How can a small protein grip a patch of strands and loops where aromatic rings lie among charged side chains? Polar groups must trade water for new partners, while nonpolar surfaces need a close fit. This is the problem that a bacterial DUF427 domain-containing protein poses for a 66-residue minibinder.

Target: MESVWDYPRPPRVEPVRKRVTIVHAGQTIVDSDRCLRVLETSHPPVYYVPRDDIAEGVLEPGEGRSYCEFKGVAGYWDLVVGGTRVPQAGWSYERPVPAYAEIEGFVAFYPSRVDECRVGGERVVPQEGDFYGGWITPEITGPFKGGPGTRGW

Starting binder: QNYDFFKQMLLENDGVLDFKNDEELEEFFISFLRKLSPEQQEEFKREQNVGDPIMQKVFEQIEKDR

Predicted structure:
């Protein structure tokens, strides 16, 4: 068991030793054994996928920006698959601050905005809250930030 | 004082601020940095990636303000 309250702040980046898949609209859009994950206190891990392991042609630039105090400026990606468009399905740091250079150009996906995510065969449950993109698998224990009463965690 | 207030605002927003588009992000940071001393502006700049096009544009405007 892995408690999110043992995760550090500032966040740690580490390699994922397990195979990560994402399926949407009947298509496997990610199948990777080269993901990174970001661990931050109170959050389930966020998985970052290298661009080369994302199906060609499914990502289009989305609207919006965010500023993270630790990682810098992120942009958003829309997912376009099977005649459907999912606005802001994922994000990336194309120019992260130097401390987070490892994730440059990697794309993280909101598990709530795609049909299915798996880590090592385990089905992912999305982190609660529209803004957060944490991936909950059975070995990850909370309580998790994102629900009512968790502001400031 | 204004820089400390920014850090507090980030804490209250879970360390992440959202913007509708590039222009909104630019306007926010230009407005915020204008309230800081040149020393504080340089402290913030050292924390950023100078190659980020949006931040580059922000810092260019702040330099013009001098």
């Amino acid at each position: 068991m892995e408690s999110v309250w043992d995760y550090p702040r500032p966040p740690r980046v580490e390699p994922v030793r397990k195979r990560v898949t994402i399926v949407h609209a009947g298509q496997t859009i990610v199948d990777s054994d080269r993901c990174l994950r970001v661990l931050e206190t109170s959050h389930p891990p966020v998985y970052y996928v290298p661009r080369d392991d994302i199906a060609e042609g499914v990502l289009e630039p989305g609207e919006g920006r965010s500023y993270c105090e630790f990682k810098g400026v992120a942009g958003y990606w829309d997912l376009v698959v099977g005649g459907t468009r999912v606005p802001q399905a994922g994000w990336s740091y194309e120019r992260p601050v130097p401390a987070y250079a490892e994730i440059e150009g990697f794309v993280a996906f909101y598990p709530s905005r795609v049909d299915e995510c798996r880590v090592g065969g385990e089905r992912v449950v999305p982190q609660e809250g529209d803004f957060y993109g944490g991936w909950i698998t059975p070995e990850i224990t909370g309580p998790f930030k994102g629900g009512p009463g968790t502001r400031g965690w | 004082q204004n820089y400390d207030f920014f850090k507090q605002m980030l804490l209250e927003n879970d360390g992440v601020l959202d913007f509708k588009n590039d222009e909104e992000l630019e306007e926010f940071f230009i407005s915020f940095l204008r309230k800081l001393s040149p020393e504080q502006q340089e402290e913030f700049k050292r924390e950023q990636n100078v190659g980020d096009p949006i931040m580059q544009k922000v810092f260019e405007q702040i330099e013009k303000d001098r």

All structures and binding changes here come from computation, and no measurement has confirmed them. Each variant is built on the running best and compared with it.

## Variant 1: F19G and D52S

What happens with F19G in the binder's strand and D52S in a loop?

Prediction: Affinity falls sharply, and the starting design remains the running best. Binder Phe19 lies against target Arg65 and shares a backbone hydrogen bond with it, while binder Asp52 touches target Val73. The variant has no reliable pose. Glycine removes the ring and may loosen the strand, though either replacement could contribute.

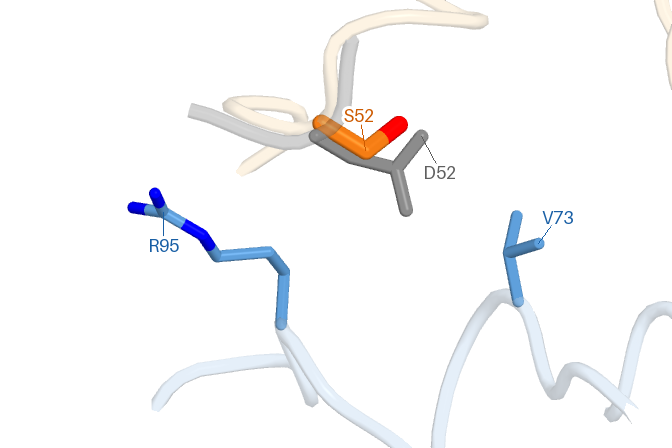
D52S overlaid on the earlier pose near target Val73 and Arg95, with the old side chain gray, the new one orange and target residues blue. Each close-up shows one of several predicted models, with close polar atoms joined by dashes; the text follows the consensus of the predictions, so the two can differ.

## Variant 2: D18H and G51D

How does the binder respond to D18H in its strand and G51D in a loop?

Prediction: The pair strengthens binding, and both replacements enter the running best. Binder His18 keeps the aspartate's hydrogen bond to target Tyr76 and its contact with Phe131, and adds packing on Ser66. A ring that can also hydrogen-bond plausibly suits these neighbors. Binder Asp51 only grazes target Arg95, as glycine did, but offers an opposite charge. Neither replacement is tested alone.

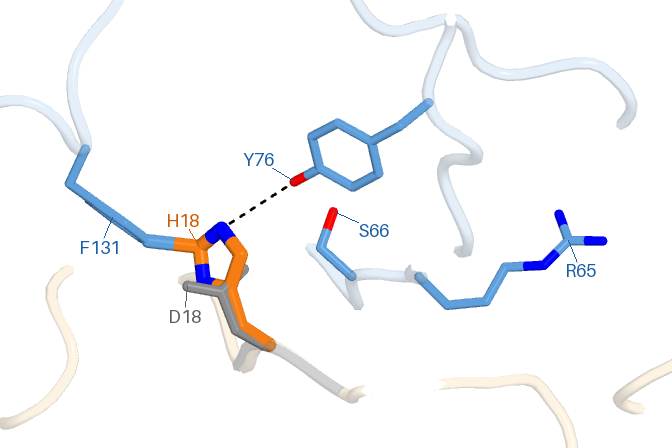
D18H with target Ser66, Tyr76 and Phe131.

## Variant 3: E26Q and I54V

Do E26Q in the binder's second helix and I54V in its fourth make a difference?

Prediction: Affinity is essentially unchanged, and the running best stays. Binder position 26 has no lasting target contact either way. Binder Ile54 rests on target Arg65, whereas the shorter valine only brushes Arg65 and Val73. Some trimming here seems tolerable.

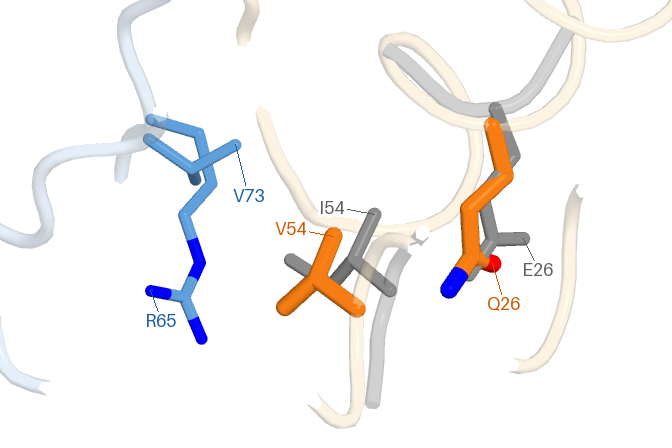
I54V and E26Q, with target Arg65 and Val73.

## Variant 4: Q48S and D52N

What follows from Q48S in the binder's third helix and D52N in the next loop?

Prediction: Affinity falls, so the pair is set aside. Binder Gln48 hydrogen-bonds to target Tyr67, which serine scarcely reaches. Binder position 52 loses its charge and moves from target Arg95 to Val73, although binder Asp51 gains a salt bridge to Arg95. This variant alone cannot show which replacement is costly.

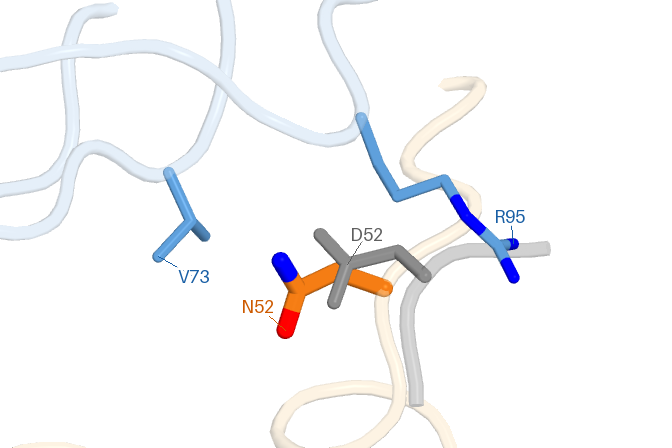
D52N with target Val73 and Arg95.

## Variant 5: L10Y and N21S

What do L10Y in the binder's first helix and N21S after its strand bring?

Prediction: These replacements weaken binding and are dropped. Binder Leu10 sits against target Glu69. Tyrosine reaches instead to target Arg9, Gly152 and Trp153, packing and hydrogen-bonding there. Binder position 21 stays at the fringe of target Gly64 and Arg65. The new contacts may not repay the loss of leucine's fit.

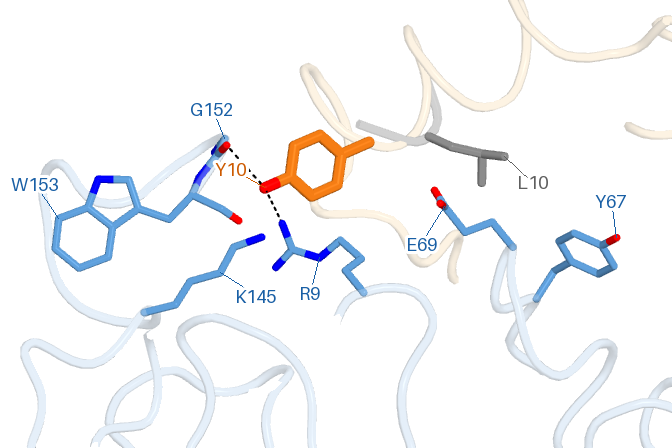
L10Y with target Arg9, Glu69, Gly152 and Trp153.

## Variant 6: N2A and Q48S

What if Q48S is paired with N2A, near the binder's amino terminus?

Prediction: Affinity rises, and the running best takes on both replacements. Binder position 2 makes no consistent target contact before or after. Ser48 again gives up the hydrogen bond to target Tyr67, while binder Leu10 regains packing on that ring and binder Asn49 shifts from target Arg95 to Pro98. The contacts do not clearly explain the gain, but it casts suspicion on D52N in variant 4.

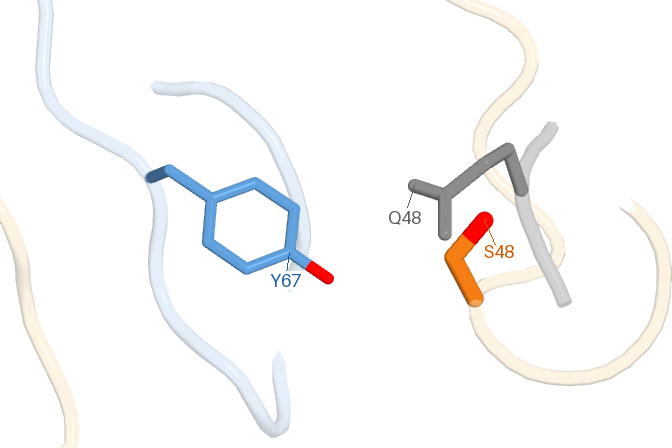
Q48S beside target Tyr67, with the earlier binder overlaid on the new pose.

## Variant 7: G15L and N49W

How do two larger side chains, G15L and N49W, fare in the binder's loops?

Prediction: Binding weakens greatly, and neither is kept. Binder Leu15 retains glycine's backbone hydrogen bond to target Glu69 and adds contact with Phe70. Binder position 49 exchanges target Pro98 for Val97. The contacts offer no obvious cause; perhaps the turn into the strand needs glycine's conformational freedom, or tryptophan is too bulky.

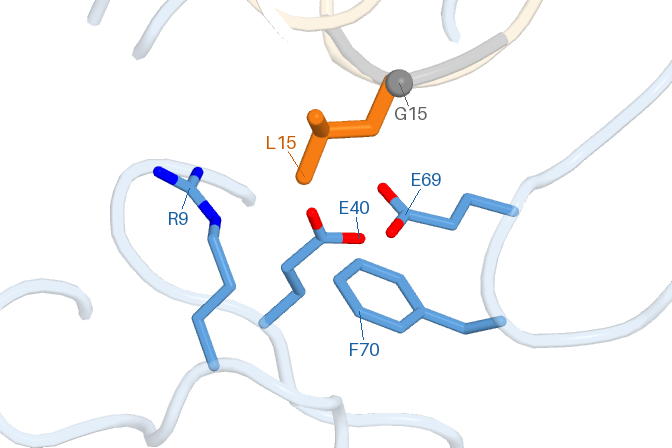
G15L with target Glu69 and Phe70.

## Variant 8: Y3K and D52N

What happens when D52N accompanies Y3K in the binder's first helix?

Prediction: Affinity drops, leaving the running best in place. Binder position 3 has no persistent target contact, and Asn52 touches target Val73 just as aspartate does. Since both D52N variants lose predicted affinity, the negative charge near target Arg95 may matter, although D52N is never isolated.

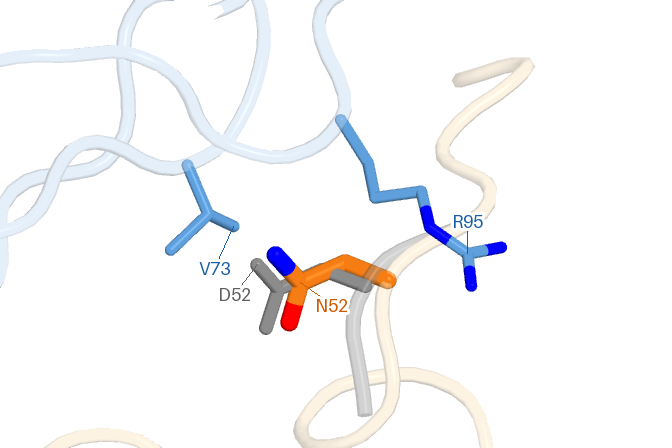
D52N beside target Val73 and Arg95.

## Variant 9: F29H and F44M

What is the effect of F29H and F44M, in the binder's second and third helices?

Prediction: A large fall in affinity rules this variant out. Binder His29 still lies against target Tyr67 but is more polar than phenylalanine. Binder Met44 loses the slight contact Phe44 has with the same ring. The phenylalanines may provide a nonpolar seat for Tyr67 while supporting the binder's core.

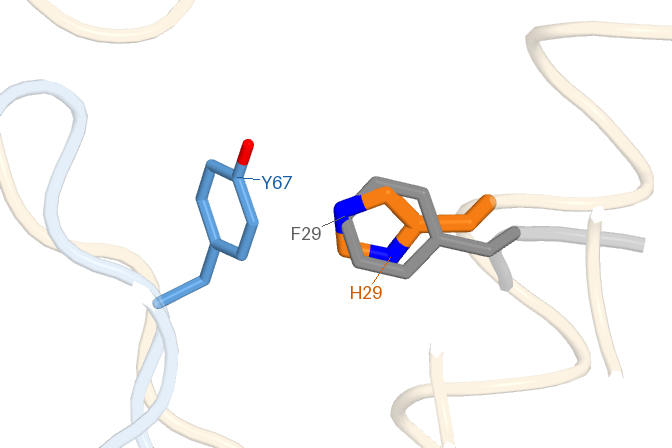
F29H with target Tyr67.

## Variant 10: L17F and F19D

What comes of changing two binder strand residues, L17F and F19D?

Prediction: The pair weakens binding severely and is discarded. In the running best, binder Leu17 and Phe19 form backbone hydrogen bonds with target Tyr67 and Arg65, respectively. The variant cannot be placed with confidence. Aspartate might seem a natural partner for Arg65, but it probably cannot replace the ring's packing. The bulkier Phe17 may also interfere.

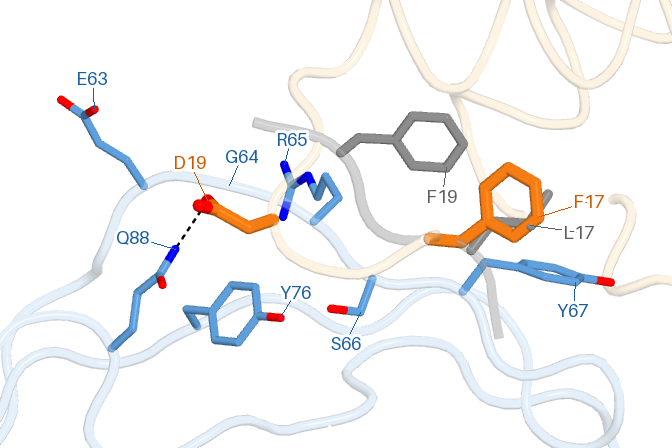
F19D and L17F, with target Arg65, Ser66 and Tyr67.

## Variant 11: K20R and L25K

How do K20R, just past the binder's strand, and L25K in its second helix play out?

Prediction: Affinity falls steeply, and the running best holds. Binder Lys20 bonds through its backbone to target Gly64, and binder Leu25 leans on target Arg65. No dependable pose emerges for the variant. K20R preserves charge, so the likelier cause is L25K, which puts a positive charge where a nonpolar side chain met arginine.

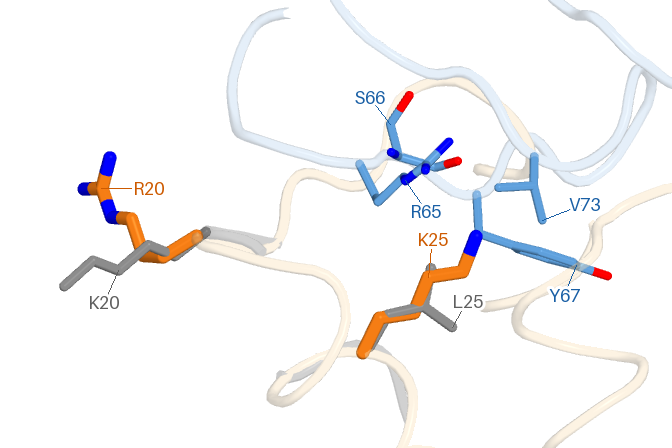
K20R and L25K overlaid on the earlier pose, with target Arg65, Tyr67 and Val73.

## Variant 12: F19E and K20Y

What about the adjacent replacements F19E and K20Y, where the binder's strand ends?

Prediction: Binding is much weaker, so neither is adopted. Binder positions 19 and 20 pair with the backbone of target Arg65 and Gly64 in the running best, but the variant's pose is uncertain. Glycine, aspartate and glutamate at position 19 all accompany this result. That suggests Phe19 matters, though each comes with another replacement.

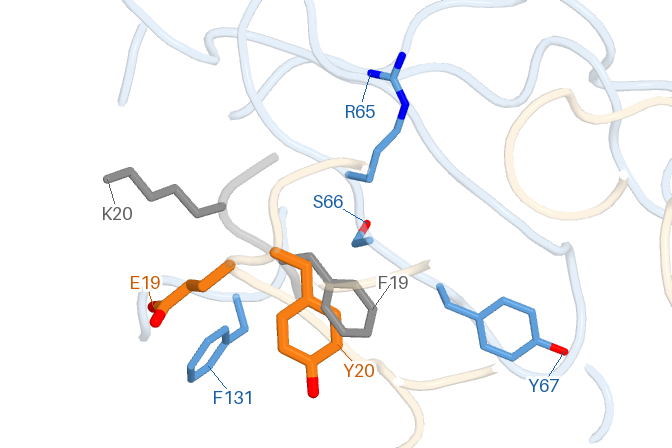
F19E and K20Y, with target Arg65, Ser66 and Phe131.

## Variant 13: H18F and F44K

How does the binder take H18F in its strand and F44K in its third helix?

Prediction: Affinity declines markedly, and the variant is left behind. Binder Phe18 packs against target Gly64, Tyr76 and Phe131, but loses histidine's hydrogen bond to Tyr76 and its contact with Ser66. Binder Lys44 no longer brushes target Tyr67 and may unsettle the fold by bringing charge to a nonpolar position. Either could explain the loss.

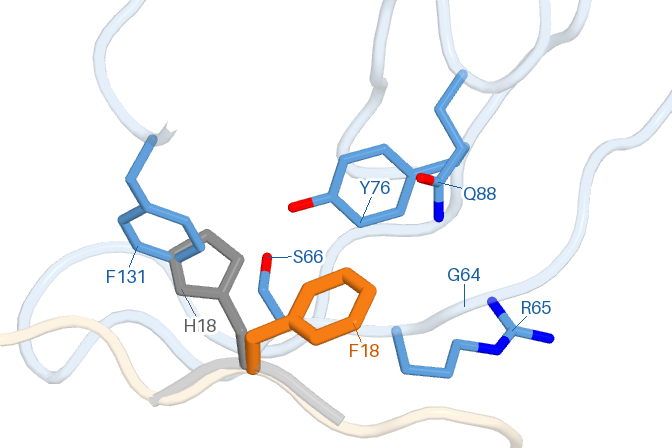
H18F with target Gly64, Ser66, Tyr76 and Phe131.

## Variant 14: L10N and D51N

What results from two asparagines, L10N in the binder's first helix and D51N in a loop?

Prediction: Together they weaken binding, and the running best stands. Binder position 10 trades packing on target Tyr67 and Glu69 for a hydrogen bond to Glu69. Binder position 51 still skims target Arg95, now without a charge. As with L10Y, added hydrogen bonding appears a poor substitute for leucine, though the lost charge may count too.

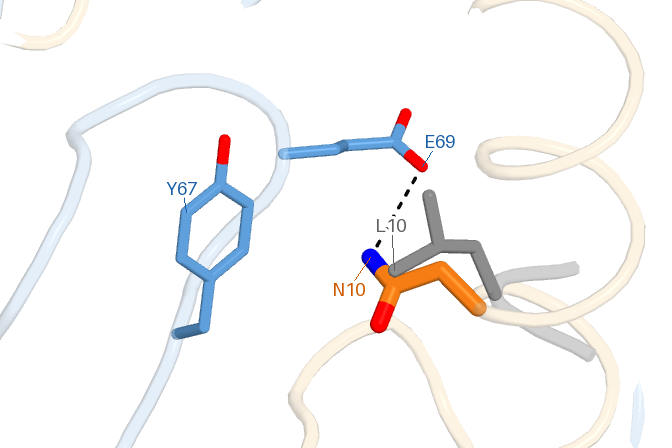
L10N with target Tyr67 and Glu69.

## Variant 15: D14R and K20Y

What do D14R and K20Y do, in the loops flanking the binder's strand?

Prediction: Affinity falls a long way, and both are rejected. Binder Asp14 forms a salt bridge with target Lys145 and packs on Tyr132. Arginine loses that bridge and approaches the like charge of target Arg151, despite new contact with Phe131 and a backbone hydrogen bond to Tyr132. Binder Gly15 and Val16 lose their hold on target Glu69 and Cys68. Binder Tyr20 keeps the backbone bond to target Gly64, making charge reversal the likelier cause.

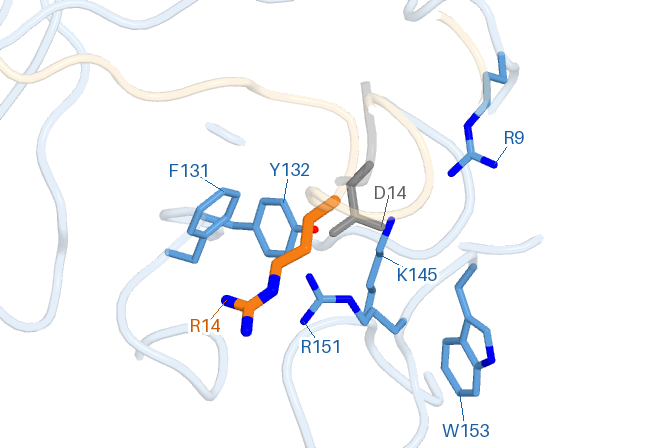
D14R with target Tyr132, Lys145 and Arg151.

## Variant 16: I54D and M55F

What changes with I54D and M55F in the binder's fourth helix?

Prediction: Binding weakens, and the pair is not carried forward. Binder Asp54 replaces isoleucine's packing on target Arg65 with a salt bridge. Binder Phe55 presses on target Tyr67 and Val73, where methionine only grazed Val73. These contacts look favorable and leave the loss unexplained, though stripping water from aspartate may be costly.

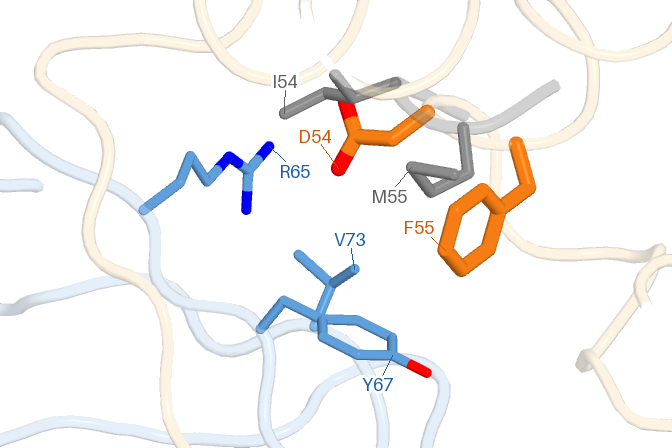
I54D and M55F, with target Arg65, Tyr67 and Val73.

## Variant 17: L17D and D52A

What happens with L17D in the binder's strand and D52A in a loop?

Prediction: The variant loses a great deal of affinity, and the running best is unchanged. Binder Asp17 keeps the backbone bond to target Tyr67 and adds contact with Phe131, but aspartate generally favors strands less than leucine does. Binder Ala52 lets go of target Val73, and binder Leu10 and Ile54 also lose their packing. Both replacements may contribute.

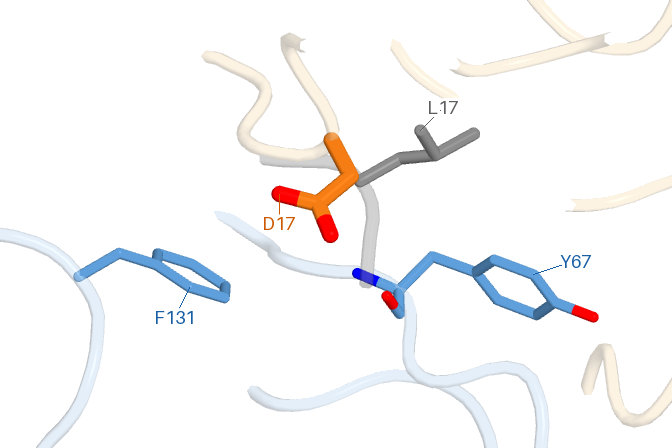
L17D with target Tyr67 and Phe131.

## What this target asks of a binder

The overall best is variant 6, carrying N2A, D18H, Q48S and G51D, with a confidently modelled interface and much higher predicted affinity than the start.

Final binder: QAYDFFKQMLLENDGVLHFKNDEELEEFFISFLRKLSPEQQEEFKRESNVDDPIMQKVFEQIEKDR

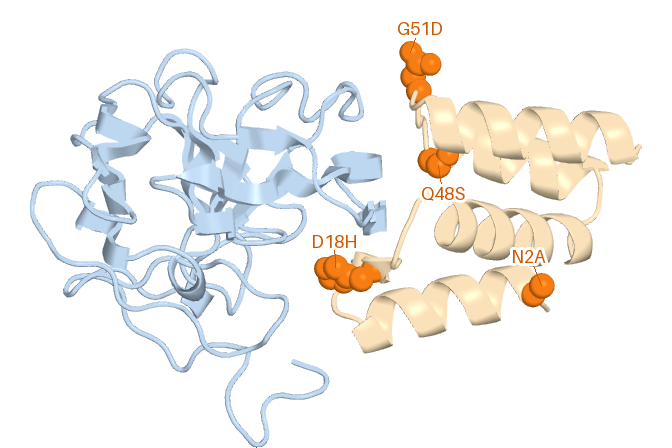
The final complex, with the target pale blue, the binder pale orange and the side chains that differ from the start as orange spheres.

The predictions favor a binder strand and flanking loops that pair backbone to backbone with target Gly64, Arg65, Tyr67 and Glu69. Along this stretch they favor binder Gly15, Val16 against target Cys68, nonpolar Leu17 and Phe19, and His18, which both packs and hydrogen-bonds to target Tyr76.

Around the strand, they favor nonpolar cover: binder Leu10 and Phe29 on target Tyr67 with Phe44 close by, and binder Leu25 and Ile54, or valine there, beside target Arg65. Acidic residues suit binder position 14, opposite target Lys145, and probably 51 and 52, near target Arg95. Binder Asp22 also forms a salt bridge with target Arg65, though it is never varied.

Because replacements come in pairs, these preferences remain inferences. The predictions discourage positive charge at binder positions 14 and 25, bulk at 15, and trading nonpolar side chains for polar ones, even where a new hydrogen bond or salt bridge forms.